Interviewer: The target is a DUF1828 domain-containing protein, possibly just one domain of it: MNFSKATITGMNGKQFTEYLTPFKDDVGDNVTFVYDTDIKAYTDDAYCMFELTNAGISDDYQHRIMQKVADKYGCKFSDDELLSNESTALLQAMLAVYAWIKLKEME

The starting binder is a nanobody: QVQLQESGGGLVQAGGSLRLSCATSTHNFSKYAMAWFRQAPGKEREFVAVLSSSGDRTDYANSVKNRFTISRDNAKNTVYLQMNSLKPEDTAVYYCAAGRGERRALNPDYIDNWGQGTQVTVSS

Predicted starting complex, target first:
Amino acid sequence: MNFSKATITGMNGKQFTEYLTPFKDDVGDNVTFVYDTDIKAYTDDAYCMFELTNAGISDDYQHRIMQKVADKYGCKFSDDELLSNESTALLQAMLAVYAWIKLKEME
Amino acid sequence: QVQLQESGGGLVQAGGSLRLSCATSTHNFSKYAMAWFRQAPGKEREFVAVLSSSGDRTDYANSVKNRFTISRDNAKNTVYLQMNSLKPEDTAVYYCAAGRGERRALNPDYIDNWGQGTQVTVSS
Repeated sequence: MNFSKATITGMNGKQFTEYLTPFKDDVGDNVTFVYDTDIKAYTDDAYCMFELTNAGISDDYQHRIMQKVADKYGCKFSDDELLSNESTALLQAMLAVYAWIKLKEME
Repeated sequence: QVQLQESGGGLVQAGGSLRLSCATSTHNFSKYAMAWFRQAPGKEREFVAVLSSSGDRTDYANSVKNRFTISRDNAKNTVYLQMNSLKPEDTAVYYCAAGRGERRALNPDYIDNWGQGTQVTVSS
């Protein structure tokens, strides 16, 4: 599965690869993620934690949700970020979080 | 959306100091990377400083390194820019910005909101 990609510049001039997917997040925006060559991993760049916070989920509950999702899909959760060597594993984890937020809204 | 209000600008002599503040009302302040940009008359808006949402990472424009310090107080939903050893070339409108992402907040495309700006004027 090939996604559109672009180079973005971050802190201290460091460049990252950003991937744009056709999948939608909890608010209807295209899901994106980045690859960080220093850690050799794909990351959600803390976007899932941001969306959980916007949804009003407490910090403790956010961390529990993220750890459970990371465990389920074989990702690592560290410093508010999902990480994986496999972009598909990361994307599945991110989509699971966004879907959970949408289902929570419907309760 | 996040609402940002800068304050602390003014007129100062070269070599002087100012501290800018940017207050927000959002409860998710701790999840934003916070940045300062500036725009001098007739020039493009330029990056000044950024502080990651975690508070562990910073970056500064080369022109302000070792003179300016960005910091945040999550309890007060406020980011600060301490500006020391001010020079006439620091004269500009300074804008606070809130961006999403640990790595992407320097890119204006990922900034959710900008403040209205505060004028800093450094006389020689």

What does the site look like?

Designer: The target offers a strand surface carrying Ile8, Met11 and Phe16, a helix carrying Tyr47, Phe50 and Thr53, and acidic residues including Glu18, Asp36, Asp45, Asp80 and Glu81. The binder's CDR1 meets the helix, CDR2 lies by Met11, and CDR3 reaches across both regions. Numbering is sequential, not by an antibody scheme. Every structure and binding change here is a computed prediction, unconfirmed by measurement.

Interviewer: Each mutant is compared with the parent sequence, the best design so far. Rate p.Tyr32Arg/p.Arg100Leu as a modification to the binder.

Designer: Very harmful, the prediction says. In the parent, both residues rest against the target's Phe50, and Arg100 also touches Tyr47 and forms a salt bridge with Glu51. The mutant has no reliable pose. Losing either the aromatic ring or the charge pair could be responsible.

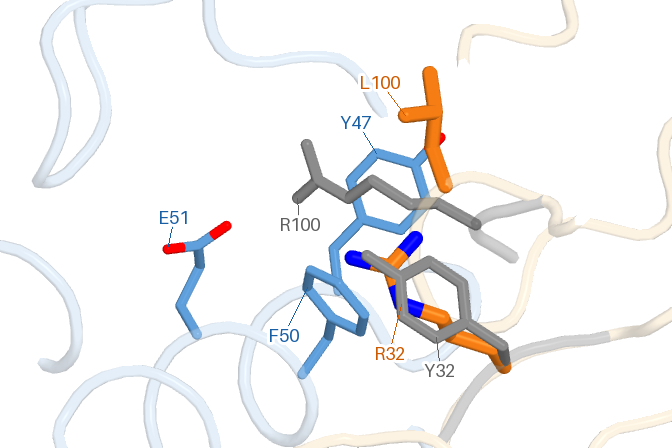
p.Tyr32Arg/p.Arg100Leu laid onto the parent's pose near Tyr47, Phe50 and Glu51, with old side chains gray, new ones orange and target residues blue. These views use one predicted model apiece and draw its polar contacts as dashes; the discussion ignores those that don't recur across predictions.

Interviewer: I'm thinking about p.Arg103Leu. Worth it?

Designer: Probably not; binding is predicted to fall sharply. Arg103, in CDR3, lies against the target's Phe16 and Thr43 and pairs with Asp36, Asp45 and Glu81. Leucine offers those acids no charge, which may be why no dependable pose emerges.

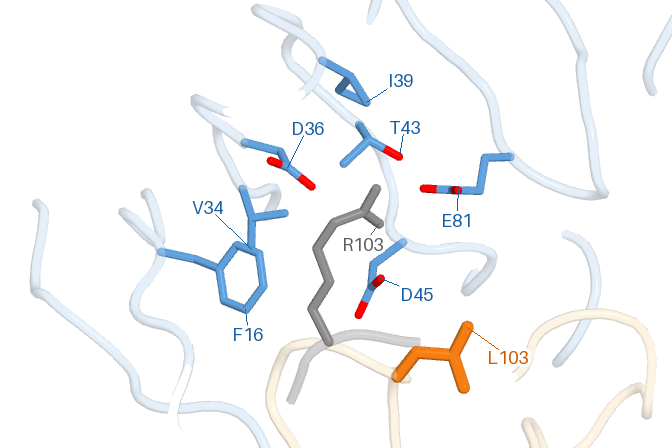
p.Arg103Leu with the target's Phe16, Asp36, Asp45 and Glu81.

Interviewer: Summarise the binding consequence of p.Arg103Gly/p.Leu106Tyr.

Designer: Greatly reduced predicted binding, with no settled pose. Glycine removes the side chain serving that acidic cluster, while tyrosine adds bulk where Leu106 meets the target's Gly10 and Met11. Their separate effects are unknown.

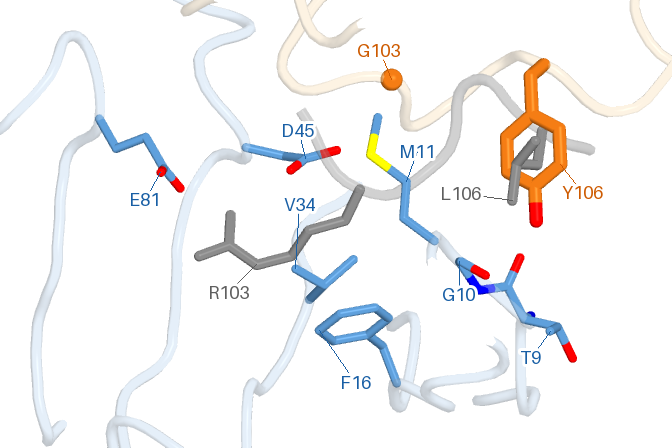
p.Arg103Gly/p.Leu106Tyr laid onto the parent's pose near the target's Gly10, Met11, Asp45 and Glu81.

Interviewer: Would p.Arg104Lys/p.Tyr110Val be a gain or a loss?

Designer: A large predicted loss, and the placement becomes uncertain. Arg104 lies along the target's Ile8, Val34 and Tyr47, pairs with Glu18 and Asp45, and hydrogen-bonds to Thr32. The binder's Tyr110 also bonds to Glu18. Lysine keeps the charge without arginine's broad bonding group, and valine has no hydroxyl; either could matter.

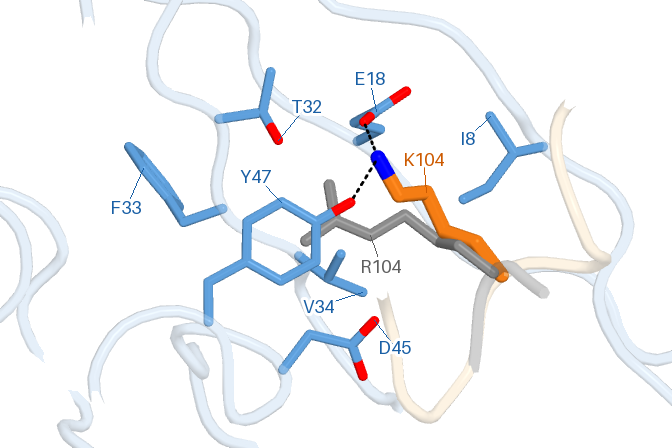
p.Arg104Lys with the target's Ile8, Glu18, Thr32, Asp45 and Tyr47.

Interviewer: How would you rate p.His27Gln?

Designer: Neutral, by prediction. His27, in CDR1, hydrogen-bonds to the backbone of the target's Thr53. Glutamine makes no lasting contact, while the binder's Arg57 picks up the target's Met11. The histidine's bond seems dispensable, and the parent stays.

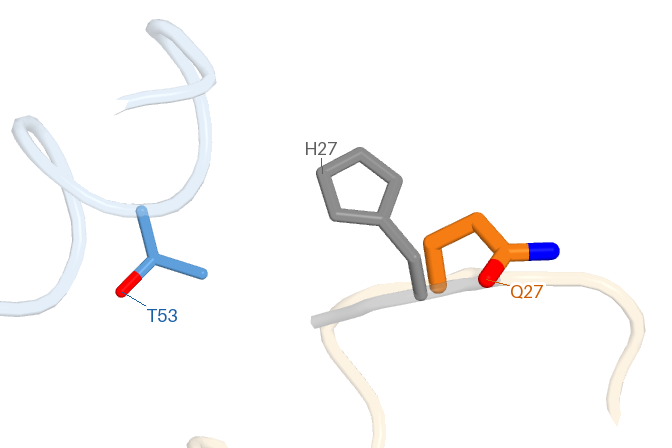
p.His27Gln beside the target's Thr53.

Interviewer: Is p.Asp59Lys worth making?

Designer: Probably not; a steep fall in binding is expected. The binder's Asp59, in CDR2, touches the target's Met11 and Asn12 and hydrogen-bonds to the Asn12 backbone. Lysine is longer and cannot accept that bond, a possible reason no convincing pose appears.

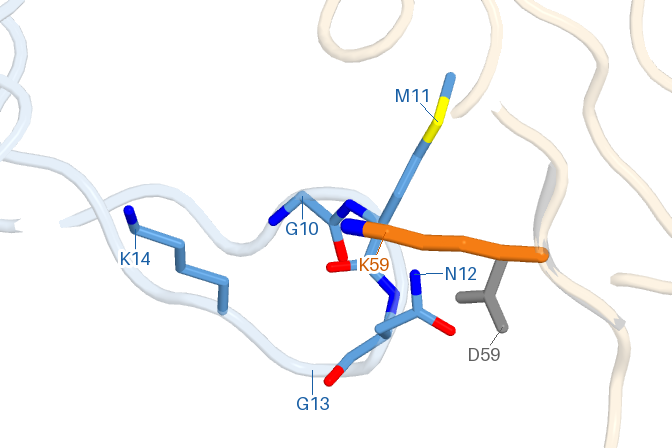
p.Asp59Lys laid onto the parent's pose near the target's Met11, Asn12 and Lys14.

Interviewer: Sum up what p.Asp59Tyr/p.Asn107Asp does.

Designer: It reduces predicted binding. Tyr59 still touches the target's Met11 and Asn12 but lacks the backbone bond. Residue 107 only grazes the target's Ile8, adding Thr9 as aspartate. The binder's Arg103 gains a backbone bond to Met11. The missing Asn12 bond is a plausible cost, though not isolated.

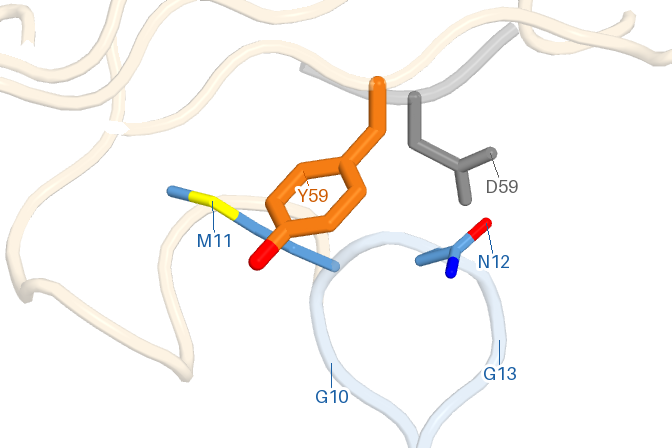
p.Asp59Tyr with the target's Gly10, Met11 and Asn12.

Interviewer: Gain or loss for p.Glu102Thr/p.Arg104Tyr?

Designer: A heavy loss in the model, with no trustworthy pose. Glu102 holds the target's Asp45 through its backbone, which threonine could in principle do too. Tyrosine cannot reproduce Arg104's salt bridges to Glu18 and Asp45, so I suspect that substitution, without proof.

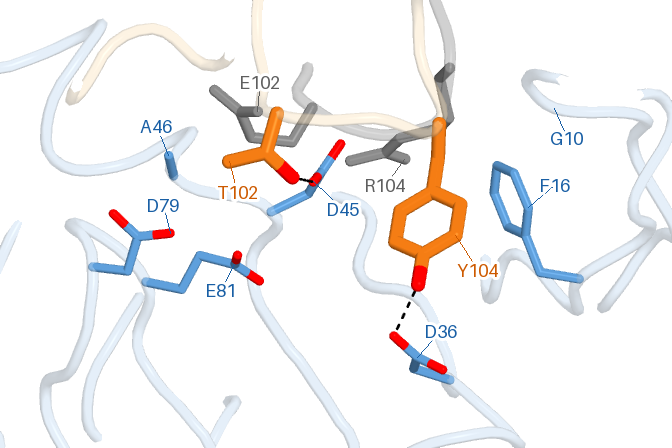
p.Glu102Thr/p.Arg104Tyr with the target's Phe16, Asp36, Asp45 and Glu81.

Interviewer: Rate p.Arg103Met for me.

Designer: Predicted to be very harmful, without a well-defined pose. Methionine is long and flexible like arginine, but uncharged. Reach alone seems insufficient among the target's Asp36, Asp45 and Glu81.

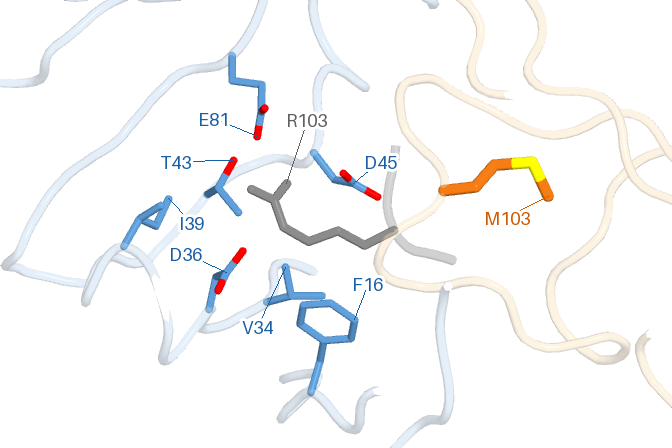
p.Arg103Met with the target's Phe16, Asp36, Asp45 and Glu81.

Interviewer: What about p.Lys31Arg? Worth it?

Designer: Probably, yes. A gain in binding is predicted. Lys31, in CDR1, touches the target's Phe50 and Thr53 and pairs with Asp80. Arginine keeps all that, reaches Met49, hydrogen-bonds to Thr53 and Gln62, and pairs with the target's own Asp59. Its broader charged tip probably serves more partners at once. This becomes the parent sequence.

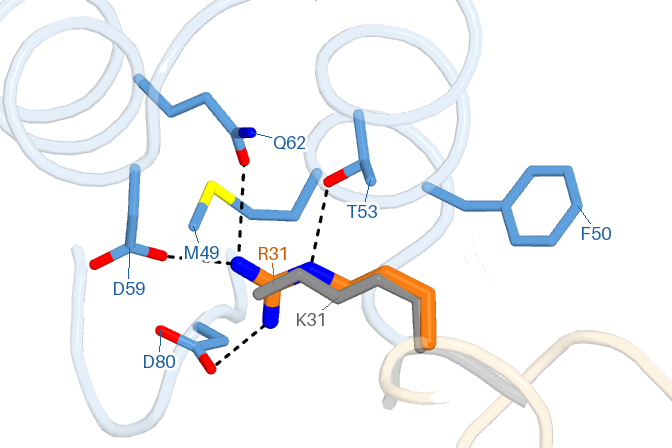
p.Lys31Arg with the target's Met49, Phe50, Thr53, Asp59, Gln62 and Asp80.

Interviewer: Summarise the consequence of p.Arg104Asn.

Designer: Much weaker predicted binding, and no reliable placement. Asparagine is neutral and probably too short to span the target's Glu18 and Asp45 while covering Ile8, Val34 and Tyr47. Here position 104 changes alone, so the cost belongs to it.

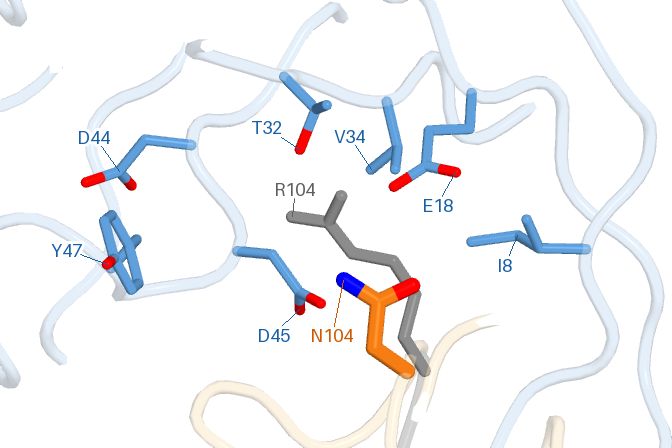
p.Arg104Asn with the target's Ile8, Glu18, Val34, Asp45 and Tyr47.

Interviewer: Would p.Glu102Tyr be a gain or a loss?

Designer: Neither, as modelled. Tyrosine keeps a backbone bond to the target's Asp45, though the backbone-to-backbone one goes. The pose shifts: the binder's Phe37, Phe47 and Ser54 gain contacts, while His27, Asn28 and Val50 lose some. The exchanges apparently balance, and the parent stays.

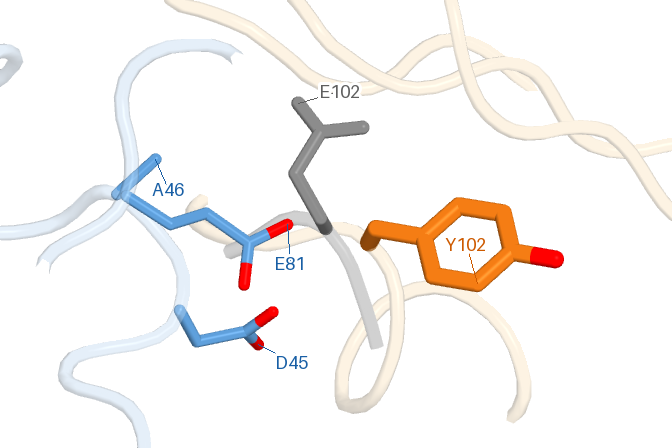
p.Glu102Tyr with the target's Asp45, Ala46 and Glu81.

Interviewer: Your rating for p.Asp59Thr/p.Arg100Glu?

Designer: Very harmful, according to the prediction. Thr59 touches the target's Asn12 but loses Met11 and the backbone bond. Glu100 still lies on the target's Tyr47 and Phe50, but brings negative charge near Glu51. The binder's Asp56 also approaches the target's Asp79. Repulsion and the lost bond could both contribute.

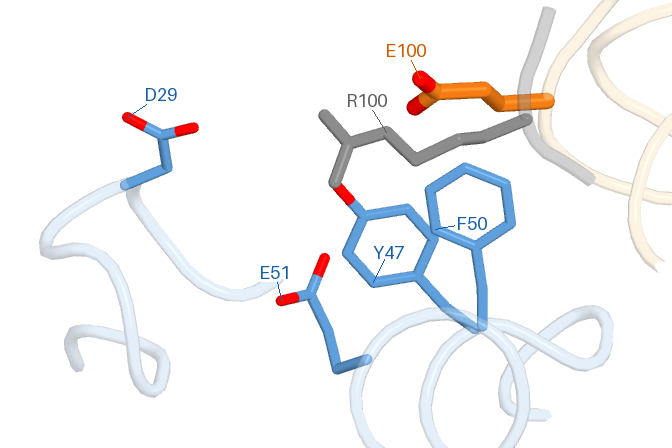
p.Arg100Glu with the target's Asp29, Tyr47, Phe50 and Glu51.

Interviewer: Is p.Ser53His/p.Leu106Gln worth it?

Designer: Probably, yes; binding is predicted to improve. Ser53, in CDR2, has no stable contact, whereas histidine reaches the target's Asp80. Leu106 touches only Met11 in this parent; glutamine adds Gly10, Phe16 and a hydrogen bond to the Met11 backbone. The binder's Ser54 now bonds to Asp80, although His27 and Asn28 lose contacts with the helix. Neither substitution can take sole credit, and both enter the parent sequence.

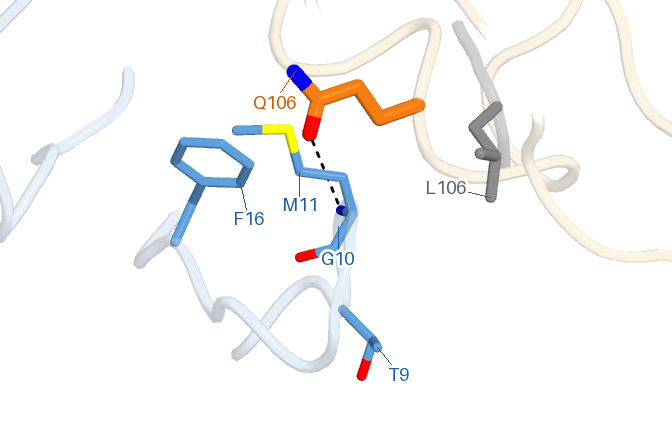
p.Leu106Gln with the target's Thr9, Gly10, Met11 and Phe16.

Interviewer: Summarise the effect of p.Arg103Leu on this parent.

Designer: Reduced predicted binding, though less drastically than before. Leucine retains contact with the target's Phe16 and Asp36 and the backbone bond to Asp45, but loses the salt bridges to Asp36 and Glu81. Perhaps the newer contacts hold the pose without replacing the charge.

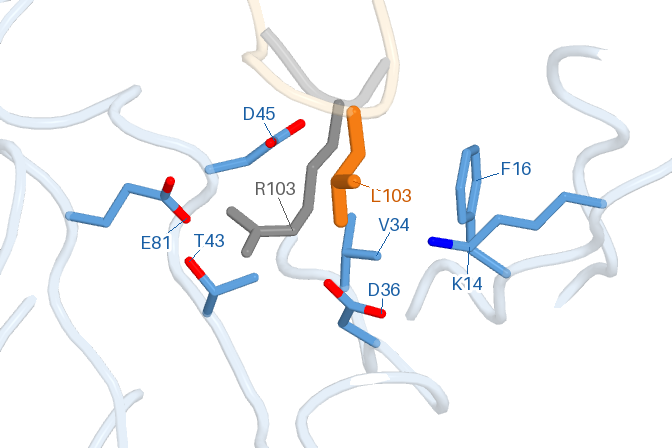
p.Arg103Leu with the target's Phe16, Asp36, Thr43, Asp45 and Glu81.

Interviewer: Is p.Arg100Pro a gain or a loss?

Designer: A large computed loss. Proline touches the target's Tyr47 and Phe50, just as Arg100 does in this parent, so local contacts don't explain it. The binder's Ser54, Asn62 and Arg104 lose hydrogen bonds, so proline's rigid backbone may disturb how the nanobody sits.

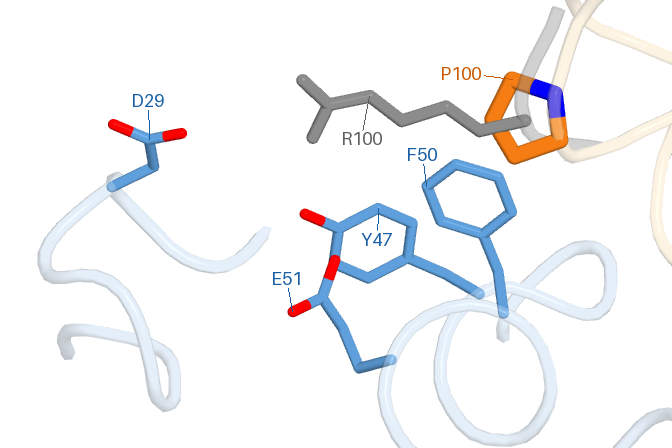
p.Arg100Pro with the target's Tyr47, Phe50 and Glu51.

Interviewer: Rate p.Arg57Lys.

Designer: Harmful, the model suggests. Lysine preserves this CDR2 residue's salt bridge with the target's Glu81 but no longer touches Asp79. The binder's Arg103 and Gln106 also lose some packing. Arginine's shape seems to matter beyond its charge.

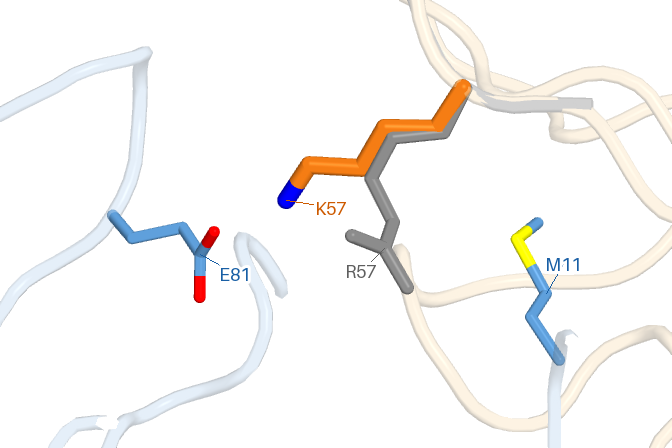
p.Arg57Lys, with the parent laid onto the new pose, near the target's Met11 and Glu81.

Interviewer: And p.Thr58Ala, worth it?

Designer: Probably not; binding is predicted to fall. Neither threonine nor alanine makes a persistent contact from this CDR2 position, so the interface offers no explanation. The parent stays.

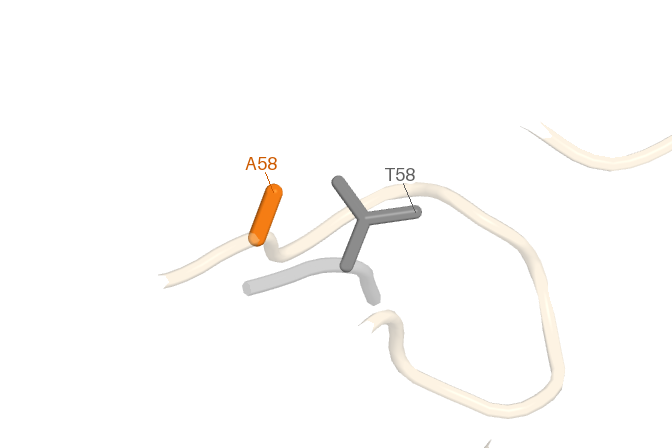
p.Thr58Ala, with no target residue close enough to be drawn.

Interviewer: Which design comes out best?

Designer: The one carrying p.Lys31Arg/p.Ser53His/p.Leu106Gln, which has a confidently modelled interface and better predicted binding than the start: QVQLQESGGGLVQAGGSLRLSCATSTHNFSRYAMAWFRQAPGKEREFVAVLSHSGDRTDYANSVKNRFTISRDNAKNTVYLQMNSLKPEDTAVYYCAAGRGERRAQNPDYIDNWGQGTQVTVSS

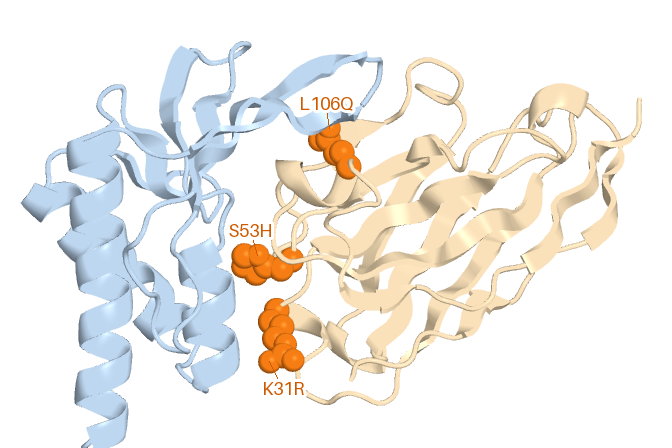
The whole final complex, target pale blue and binder pale orange, with side chains that differ from the start as orange spheres.

Interviewer: So what does this target want from a binder?

Designer: The predictions favor arginines facing its acidic surface. The binder's Arg103 serves the target's Asp36 and Glu81, and Arg104 spans Glu18 and Asp45 while covering hydrophobic side chains. Arginine also beats lysine at binder positions 31 and 57. In the final pose, Arg31 sits on the target's Phe50, Thr53 and Asn54 without its earlier salt bridges, so its exact partners are uncertain.

Around that core, the models favor the binder's Tyr32 and Arg100 against the target's Phe50, Tyr110 bonding to Glu18, and, as a pair, His53 at Asp80 and Gln106 at the Met11 backbone. Binder positions 27 and 102 tolerate the substitutions tried.

They argue against uncharged residues at 103 or 104, against proline at 100, and, less certainly, against an acid there. They also favor keeping the binder's Asp59, since every mutant replacing it fares worse, and Thr58, even though it has no steady contact with the target.